The target is an IrrE N-terminal-like domain-containing protein from Desulfallaceae, and the sequence used here may be just one domain of it.

Target sequence: MAERVYQFLINFVANCNISVVYLPLKQITGYDINGLFIHSDIHDSIFIDEDLPLAKKCFVLAHELGHYVLHRRYMNGIWAKSYCLKNNKSWKMRKEAEADRFAYRLLVLVKKLILNGSRRGYRGVYRTYRIAK

Starting design, an 84-residue minibinder: DRRRRVYRRLMRFIKRLFDYIMDNPDGLTPDEKRLATPAFNPFEELYDMLRGGELDEEDVDRLFERLERLFRRLERLRRRRRRR

Backbone model:
């Protein structure tokens, strides 16, 4: 299941023109970072800690995709959960909670689509989140 | 090993960039965002070369030179901001 969910999310992210980069983020930075989302006018990227288990990589992908869908127009370009905690900003903490909630909902939907195998279901995900194919 | 050396250098650069990002309590200005975001492009090219591409020495040197130039411009912008 986790492998199929992962492949769905990677394909979904690629259709959004988002690059995914795997690095030992915690090890090299010293910060407790599982991932981050980078938004610019010309390109979007998700960085994921490469040492995470596959199921957790799925959650991180979905979480960062939540920033893409919900928050990209507000952001100064870079989101990292450790940054929000360090600065103790309740607004950014609320946005992190929104991204977590998005991730949970998306993962439930993706698992249902995989079990049912419906092509219309996949199209529904793109329409629901207003993401180009 | 040449590939390992490039990898270590790339990891040191990404740490410098994360330290820069985490030290901005008010977030990045539009100018800083405009400069910081393109810095990830040569990083991603180097990352792709390391994953299975060919390591062309001239391309590696050119990409690191781009990364260092962009980072130096970011540092100059931050210094001007703090001095005002």
């Amino acid at each position: 299941m986790a492998e199929r969910v992962y492949q769905f999310l990677i394909n979904f992210v690629a259709n959004c023109n988002i690059s995914v980069v795997y690095l030992p983020l915690k090890q090299i930075t010293g910060y407790d970072i599982n991932g981050l989302f980078i938004h610019s006018d010309i390109h979007d990227s998700i960085f994921i800690d490469e040492d995470l288990p596959l199921a957790k990589k799925c959650f991180v992908l979905a979480h960062e995709l939540g920033h893409y869908v919900l928050h990209r127009r507000y952001m100064n370009g870079i989101w990292a959960k450790s940054y929000c905690l360090k600065n103790n900003k309740s607004w950014k903490m609320r946005k992190e909670a929104e991204a977590d909630r998005f991730a949970y909902r998306l993962l439930v939907l993706v698992k249902k689509l995989i079990l049912n195998g419906s092509r219309r279901g996949y199209r529904g995900v793109y329409r629901t989140y207003r993401i180009a194919k | 090993d040449r590939r390992r050396r490039v990898y270590r250098r790339l990891m040191r650069f990404i740490k410098r960039l994360f330290d820069y990002i985490m030290d901005n309590p008010d977030g990045l200005t539009p100018d800083e965002k405009r400069l910081a975001t393109p810095a990830f492009n040569p990083f991603e090219e180097l990352y792709d070369m390391l994953r299975g591409g060919e390591l062309d020495e001239e391309d590696v040197d050119r990409l690191f030179e781009r990364l260092e130039r962009l980072f130096r411009r970011l540092e100059r912008l931050r210094r001007r901001r703090r001095r005002r």

The site on the target spans strands carrying Val21, Leu23, Ile38, His43 and Phe47, a helical stretch with Leu25, Ile28 and Thr29, and loops that include Tyr31, Asp41 and Met75 through Ile78. The binder meets it with its first and second helices. All structures and binding outcomes here come from computation, and none has been measured.

Each round mutates the baseline, meaning the best design so far. Mutated residues always belong to the binder, and their contact partners to the target.

The first round puts arginine in place of Lys15, tryptophan in place of Phe40 and lysine in place of Tyr47. Lys15 touches target Ile28 and hydrogen-bonds to the Thr29 backbone, Phe40 rests on Ile38 and Phe47, and Tyr47 covers Val21 and Leu23 while bonding to the Tyr22 backbone. The variant is predicted to bind worse and cannot be placed reliably on the target. Any of the three mutations could be responsible.

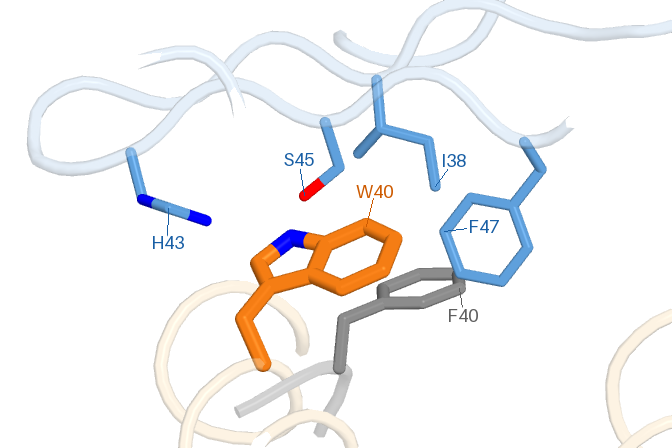
Tryptophan in place of Phe40, laid onto the baseline's pose near target Ile38 and Phe47, with the old side chain gray, the new one orange and target residues blue. Only one of the repeated predictions is pictured each time, with dashes for its possible hydrogen bonds; the description keeps to bonds found in a majority of the models.

Next comes glutamine in place of Tyr47 alone, at the same contact with target Val21, Tyr22 and Leu23. Predicted binding is worse, and the pose is uncertain. Glutamine can still form hydrogen bonds, so the likely loss is the broad ring that covers the nonpolar strand residues.

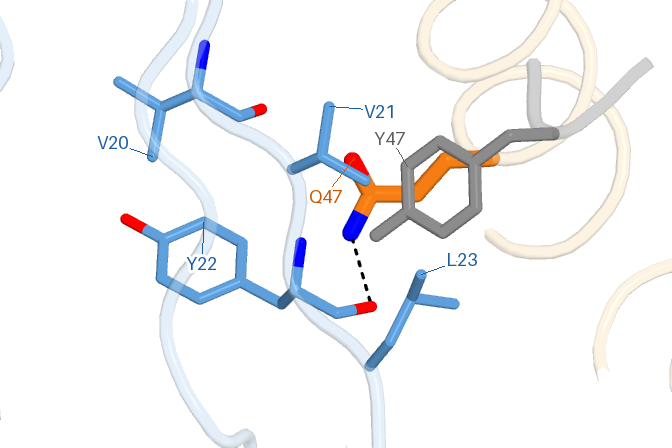
Glutamine in place of Tyr47, beside target Val21, Tyr22 and Leu23.

Round three pairs glutamine in place of Met11, which lies against target Leu23 and Ile28, with tyrosine in place of Phe18, which meets Thr29, Ile33 and Leu36. This design is predicted to bind worse, with no dependable pose. Both mutations bring polar groups to largely nonpolar surfaces, a plausible cost that cannot be divided between them.

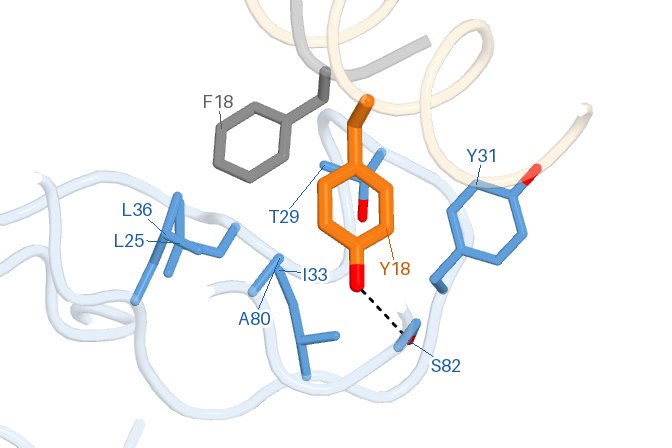
Tyrosine in place of Phe18, among target Thr29, Tyr31, Ile33 and Leu36.

On the second helix, asparagine goes in place of Phe40 and tyrosine in place of Asn41. Phe40 sits on target Ile38 and Phe47, whereas Asn41 only grazes Ile42 and His43. The prediction is for worse binding, and the model settles on no clear arrangement. Losing the phenyl ring may uncover a hydrophobic patch, though the bulky tyrosine could also interfere.

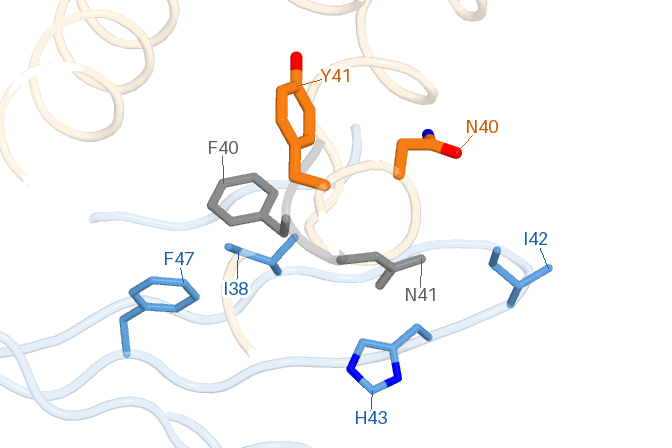
Asparagine in place of Phe40 and tyrosine in place of Asn41, laid onto the baseline's pose near target Ile38, Ile42, His43 and Phe47.

Round five combines tryptophan in place of Met22, tryptophan in place of Phe40 and glutamine in place of Phe43. Met22 touches target Tyr31, Ser82 and Tyr83, Phe40 touches Ile38 and Phe47, and Phe43 touches Leu23 and Phe47. The combination is predicted to bind worse, and its placement is unresolved. Crowding by either tryptophan or the loss of the Phe43 ring could explain this.

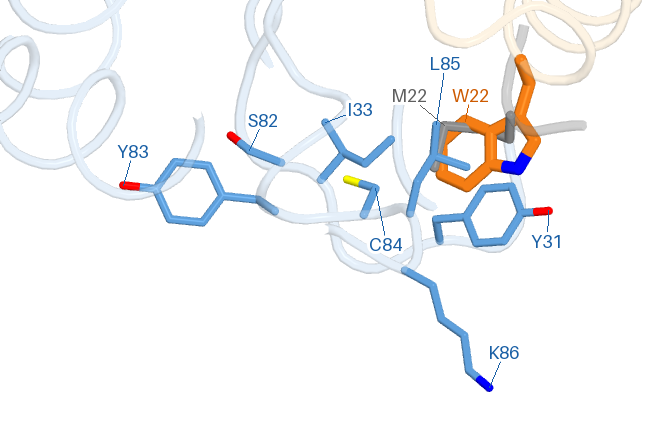
Tryptophan in place of Met22, near target Tyr31, Ser82 and Tyr83.

The following round has phenylalanine in place of Asp19, phenylalanine in place of Leu28 and leucine in place of Thr37. Asp19 hydrogen-bonds to target Tyr31, Thr37 rests on Ser40, and Leu28, in a binder loop, has no lasting partner. Worse binding is predicted, without a trustworthy pose. Phenylalanine cannot replace the aspartate's hydrogen bond and leucine may be too large beside Ser40, but neither effect is isolated.

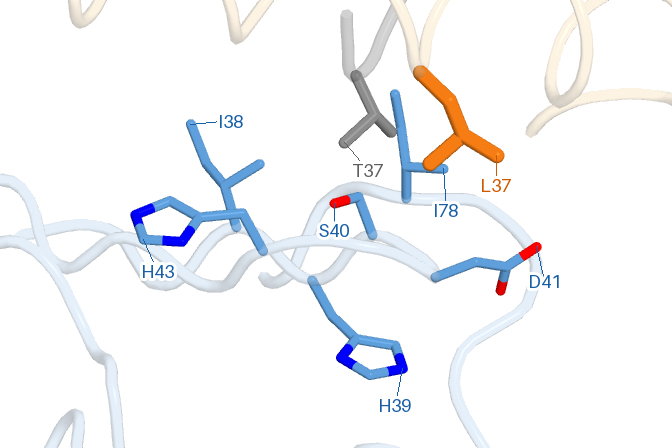
Leucine in place of Thr37, near target His39, Ser40 and Asp41.

Round seven tests lysine in place of Leu28, the loop residue that makes no regular contact with the target. The mutant is predicted to bind worse, and where it sits is unclear. Interface contacts do not explain this, though leucine may help shape the binder's own loop.

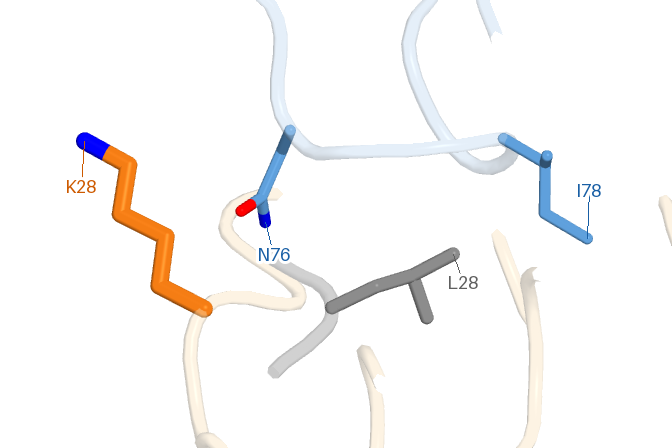
Lysine in place of Leu28, with target Asn76 and Ile78.

Isoleucine in place of Asp19 then accompanies glutamine in place of Phe43. The aspartate bonds to target Tyr31, and the phenylalanine lies on Leu23 and Phe47. Together they are predicted to bind worse than the starting design, which is still the baseline, and they yield no reliable complex. Each probably mismatches its surroundings, one by removing a hydrogen-bond acceptor and the other by bringing an amide to a nonpolar patch.

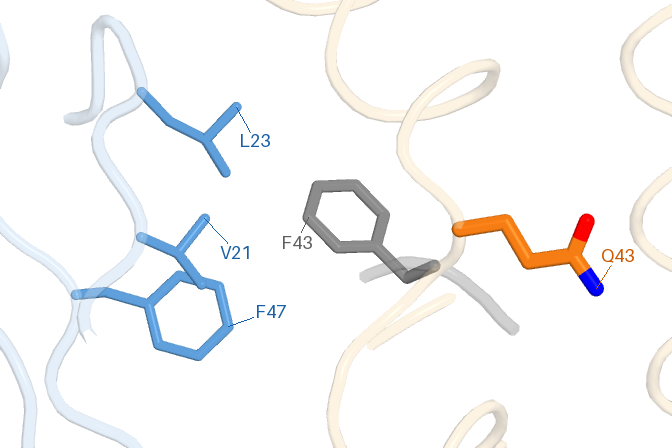
Glutamine in place of Phe43, near target Val21, Leu23 and Phe47.

Round nine puts leucine in place of Ile14, which touches target Ile28. This variant is predicted to bind better and becomes the baseline. Leu14 keeps Ile28 and also reaches Thr29. Binder Lys15 shifts its packing from Ile28 to Thr29, Glu44 gains Phe47, and Tyr47 loses Leu23. Leucine branches farther from the backbone and favors helices more than isoleucine does, and either property may improve the fit.

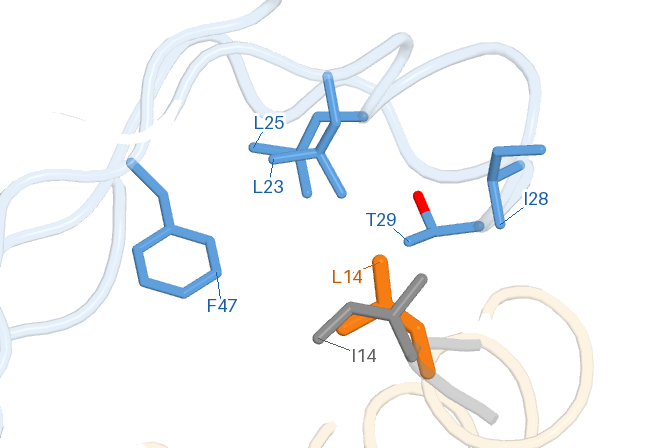
Leucine in place of Ile14, near target Leu23, Ile28 and Thr29.

Round ten brings valine in place of Phe18 and glutamate in place of Pro25. In this baseline Phe18 meets target Thr29, Tyr31, Ile33 and Leu36, while Pro25 brushes Asn87. Predicted binding is better, and both mutations carry forward. Val18 retains only Thr29 and Tyr31, and Glu25 hydrogen-bonds to Asn87. Binder Leu14 and Tyr47 now reach Leu23, though Lys15 stops packing against Thr29. The smaller side chain may let the helix settle differently, or the new hydrogen bond may supply the gain.

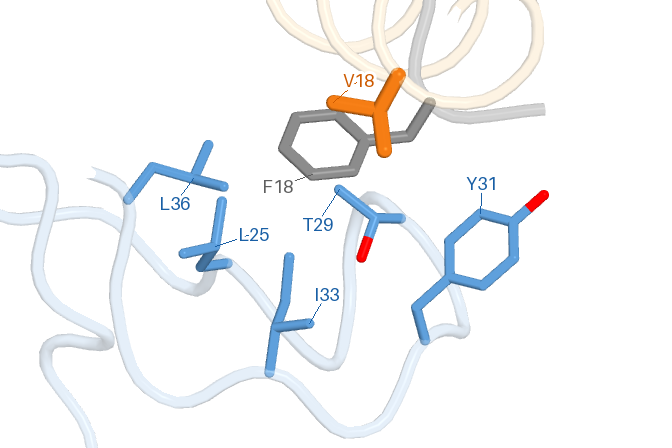
Valine in place of Phe18, with target Thr29, Tyr31, Ile33 and Leu36.

The next pair is phenylalanine in place of Ile21 and arginine in place of Lys33. Ile21 has no consistent contact in this baseline, and Lys33 just skims target Gly77. The design is predicted to bind better, so it takes over as the baseline. Phe21 rests on Ile78, and Arg33 lies along Met75 and Asn76, hydrogen-bonding to the Asn76 backbone. Binder Leu14 gains Phe47, Pro38 gains Ser40, and Thr37 trades Ile38 for Asn76. Both larger side chains seem to bridge gaps to the same target loop, although their shares of the gain are unknown.

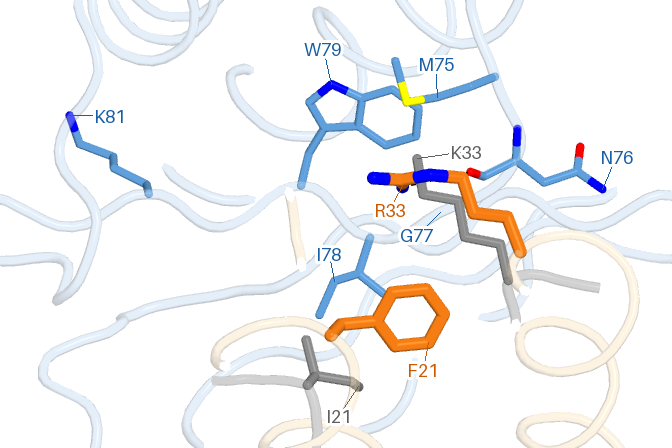
Arginine in place of Lys33 and phenylalanine in place of Ile21, beside target Met75, Asn76, Gly77 and Ile78.

Round twelve tries tyrosine in place of Met11, which now touches target Ile28. It is predicted to bind far worse. Tyr11 keeps Ile28 and adds Pro24, but binder Glu25 loses Lys92 and Asn41 loses Ile42. Those distant losses suggest that the rigid ring shifts the binder where flexible methionine fits. An extra local contact need not mean a better interface.

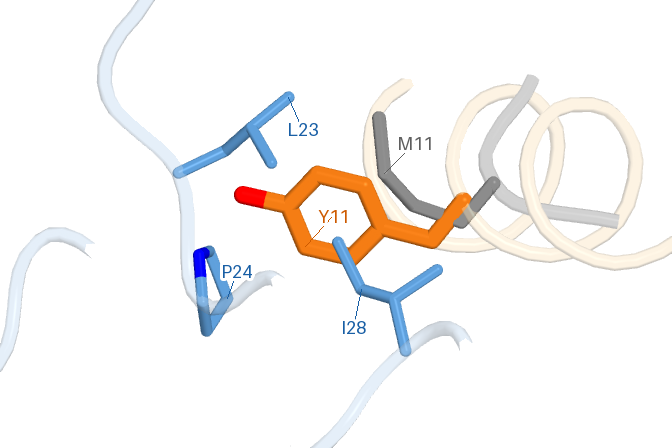
Tyrosine in place of Met11, near target Leu23, Pro24 and Ile28.

Glutamate in place of Met22 follows, at a position that leans on target Tyr31. Predicted binding is far worse, and no convincing pose emerges. A carboxylate is costly to shield from water and is probably a poor substitute for methionine against an aromatic ring.

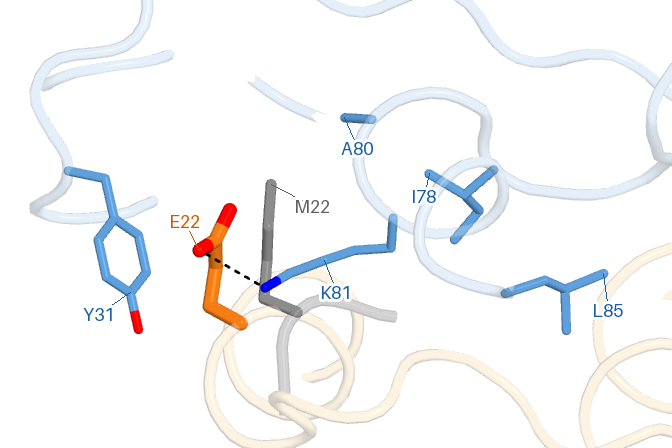
Glutamate in place of Met22, near target Tyr31, Ile78 and Ala80.

Round fourteen combines phenylalanine in place of Leu14, alanine in place of Thr37 and tyrosine in place of Leu50. Leu14 touches target Leu23, Ile28 and Phe47, Thr37 touches His39, Ser40, Asn76 and Gly77, and Leu50 has no stable partner. The result is predicted to bind better, and all three mutations enter the baseline. Phe14 spans Leu23, Leu25, Thr29 and Phe47, Ala37 keeps Ser40 and Asn76, and Tyr50 stays clear of the target. Binder Lys15 regains Ile28 and Val18 reaches Ile78, while Glu25 loses Lys92 and Tyr47 loses its bond to the Tyr22 backbone. The ring may fill the hydrophobic patch more fully, but the other mutations could contribute.

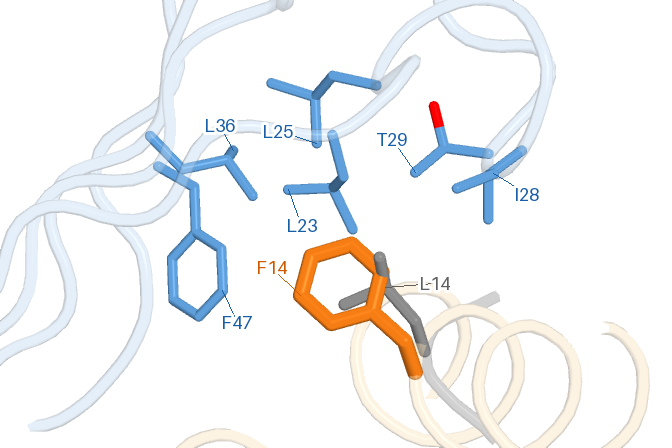
Phenylalanine in place of Leu14, among target Leu23, Leu25, Thr29 and Phe47.

Lysine then goes in place of Arg34, which forms a salt bridge with target Asp41. Binding is predicted to be about the same, and the baseline keeps arginine. Lys34 only grazes Asp41 and Asn76, so the salt bridge appears to add little, at least while the positive charge remains.

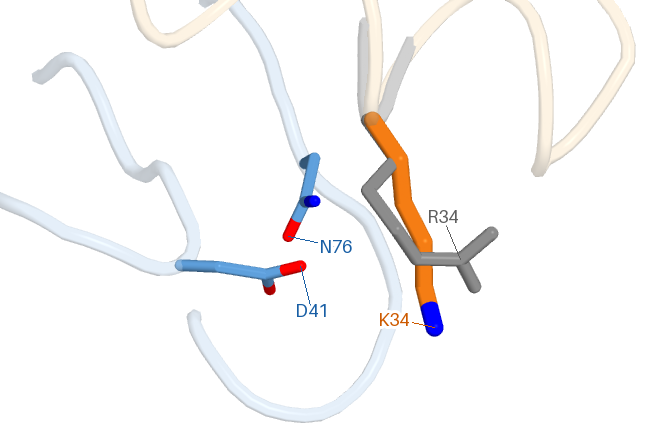
Lysine in place of Arg34, near target Asp41 and Asn76.

Round sixteen puts alanine in place of Pro38, which meets target Ser40 and Ile42, and tryptophan in place of Tyr47, now resting on Val21. Predicted binding is essentially unchanged, and neither mutation is kept. Trp47 covers Val21 and Leu23, but Ala38 hardly reaches Ser40. Binder Arg33 loses its bond to Asn76, Ala37 loses Asn76, and Asn41 loses His43. Gains and losses may cancel, and position 47 seems to tolerate another aromatic ring.

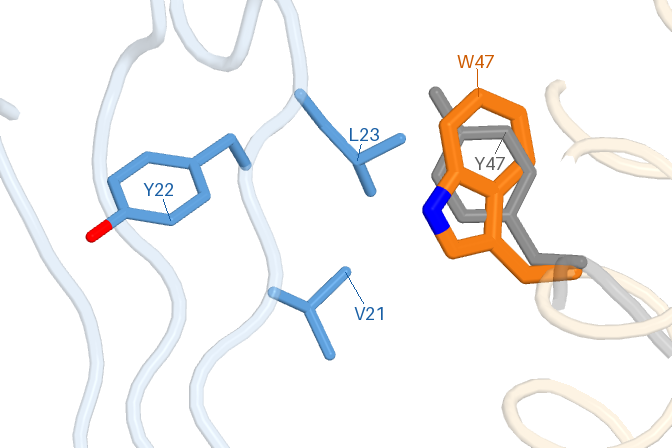
Tryptophan in place of Tyr47, beside target Val21, Tyr22 and Leu23.

Round seventeen joins tyrosine in place of Met11 with glutamate in place of Met22. In this baseline Met11 touches target Leu23 and Ile28, and Met22 touches Tyr31. The pair is predicted to bind far worse, leaving the pose undetermined. This agrees with the separate results for each mutation, whose likely problems of shape and charge appear to persist.

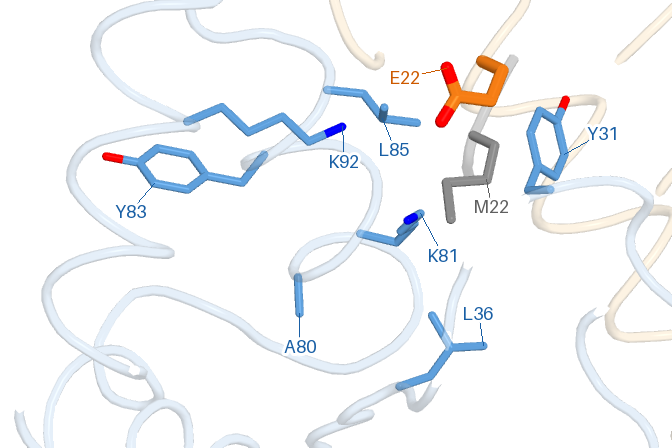
Glutamate in place of Met22, with target Tyr31, Leu36, Ala80 and Tyr83.

The best design overall comes from round fourteen. It differs from the start by Phe14, Val18, Phe21, Glu25, Arg33, Ala37 and Tyr50, and it is predicted to bind far better, with a confidently modelled interface.

Final sequence: DRRRRVYRRLMRFFKRLVDYFMDNEDGLTPDERRLAAPAFNPFEELYDMYRGGELDEEDVDRLFERLERLFRRLERLRRRRRRR

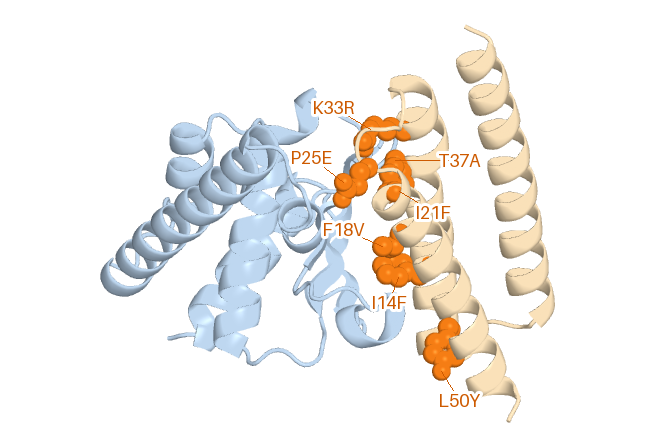
The whole final complex, with the target pale blue, the binder pale orange and side chains that differ from the start as orange spheres.

The predictions favor a hydrophobic core over target Leu23, Leu25, Ile28, Ile38 and Phe47, supplied by methionine at binder position 11 and phenylalanines at 14, 40 and 43. They also favor an aromatic ring at 47 over target Val21 and methionine at 22 against Tyr31. Phenylalanine at 21 and arginine at 33 engage the target loop from Met75 to Ile78, and small residues suffice at 18 and 37. Evidence for positions 18, 21, 33, 37, 40 and 43, and for the ring at 14, comes only from combined mutations.

Around that core, the modelled hydrogen bonds run from binder Lys15 to the Thr29 backbone, from Asp19 to Tyr31, and from Glu44 to Ser19, His43 and Ser45, although none is tested in isolation. Arginine and lysine score alike at 34. The predictions argue most strongly against tyrosine at 11 and glutamate at 22, and also against glutamine at 47 and lysine at 28. More tentatively, they disfavor polar replacements for the rings at 40 and 43.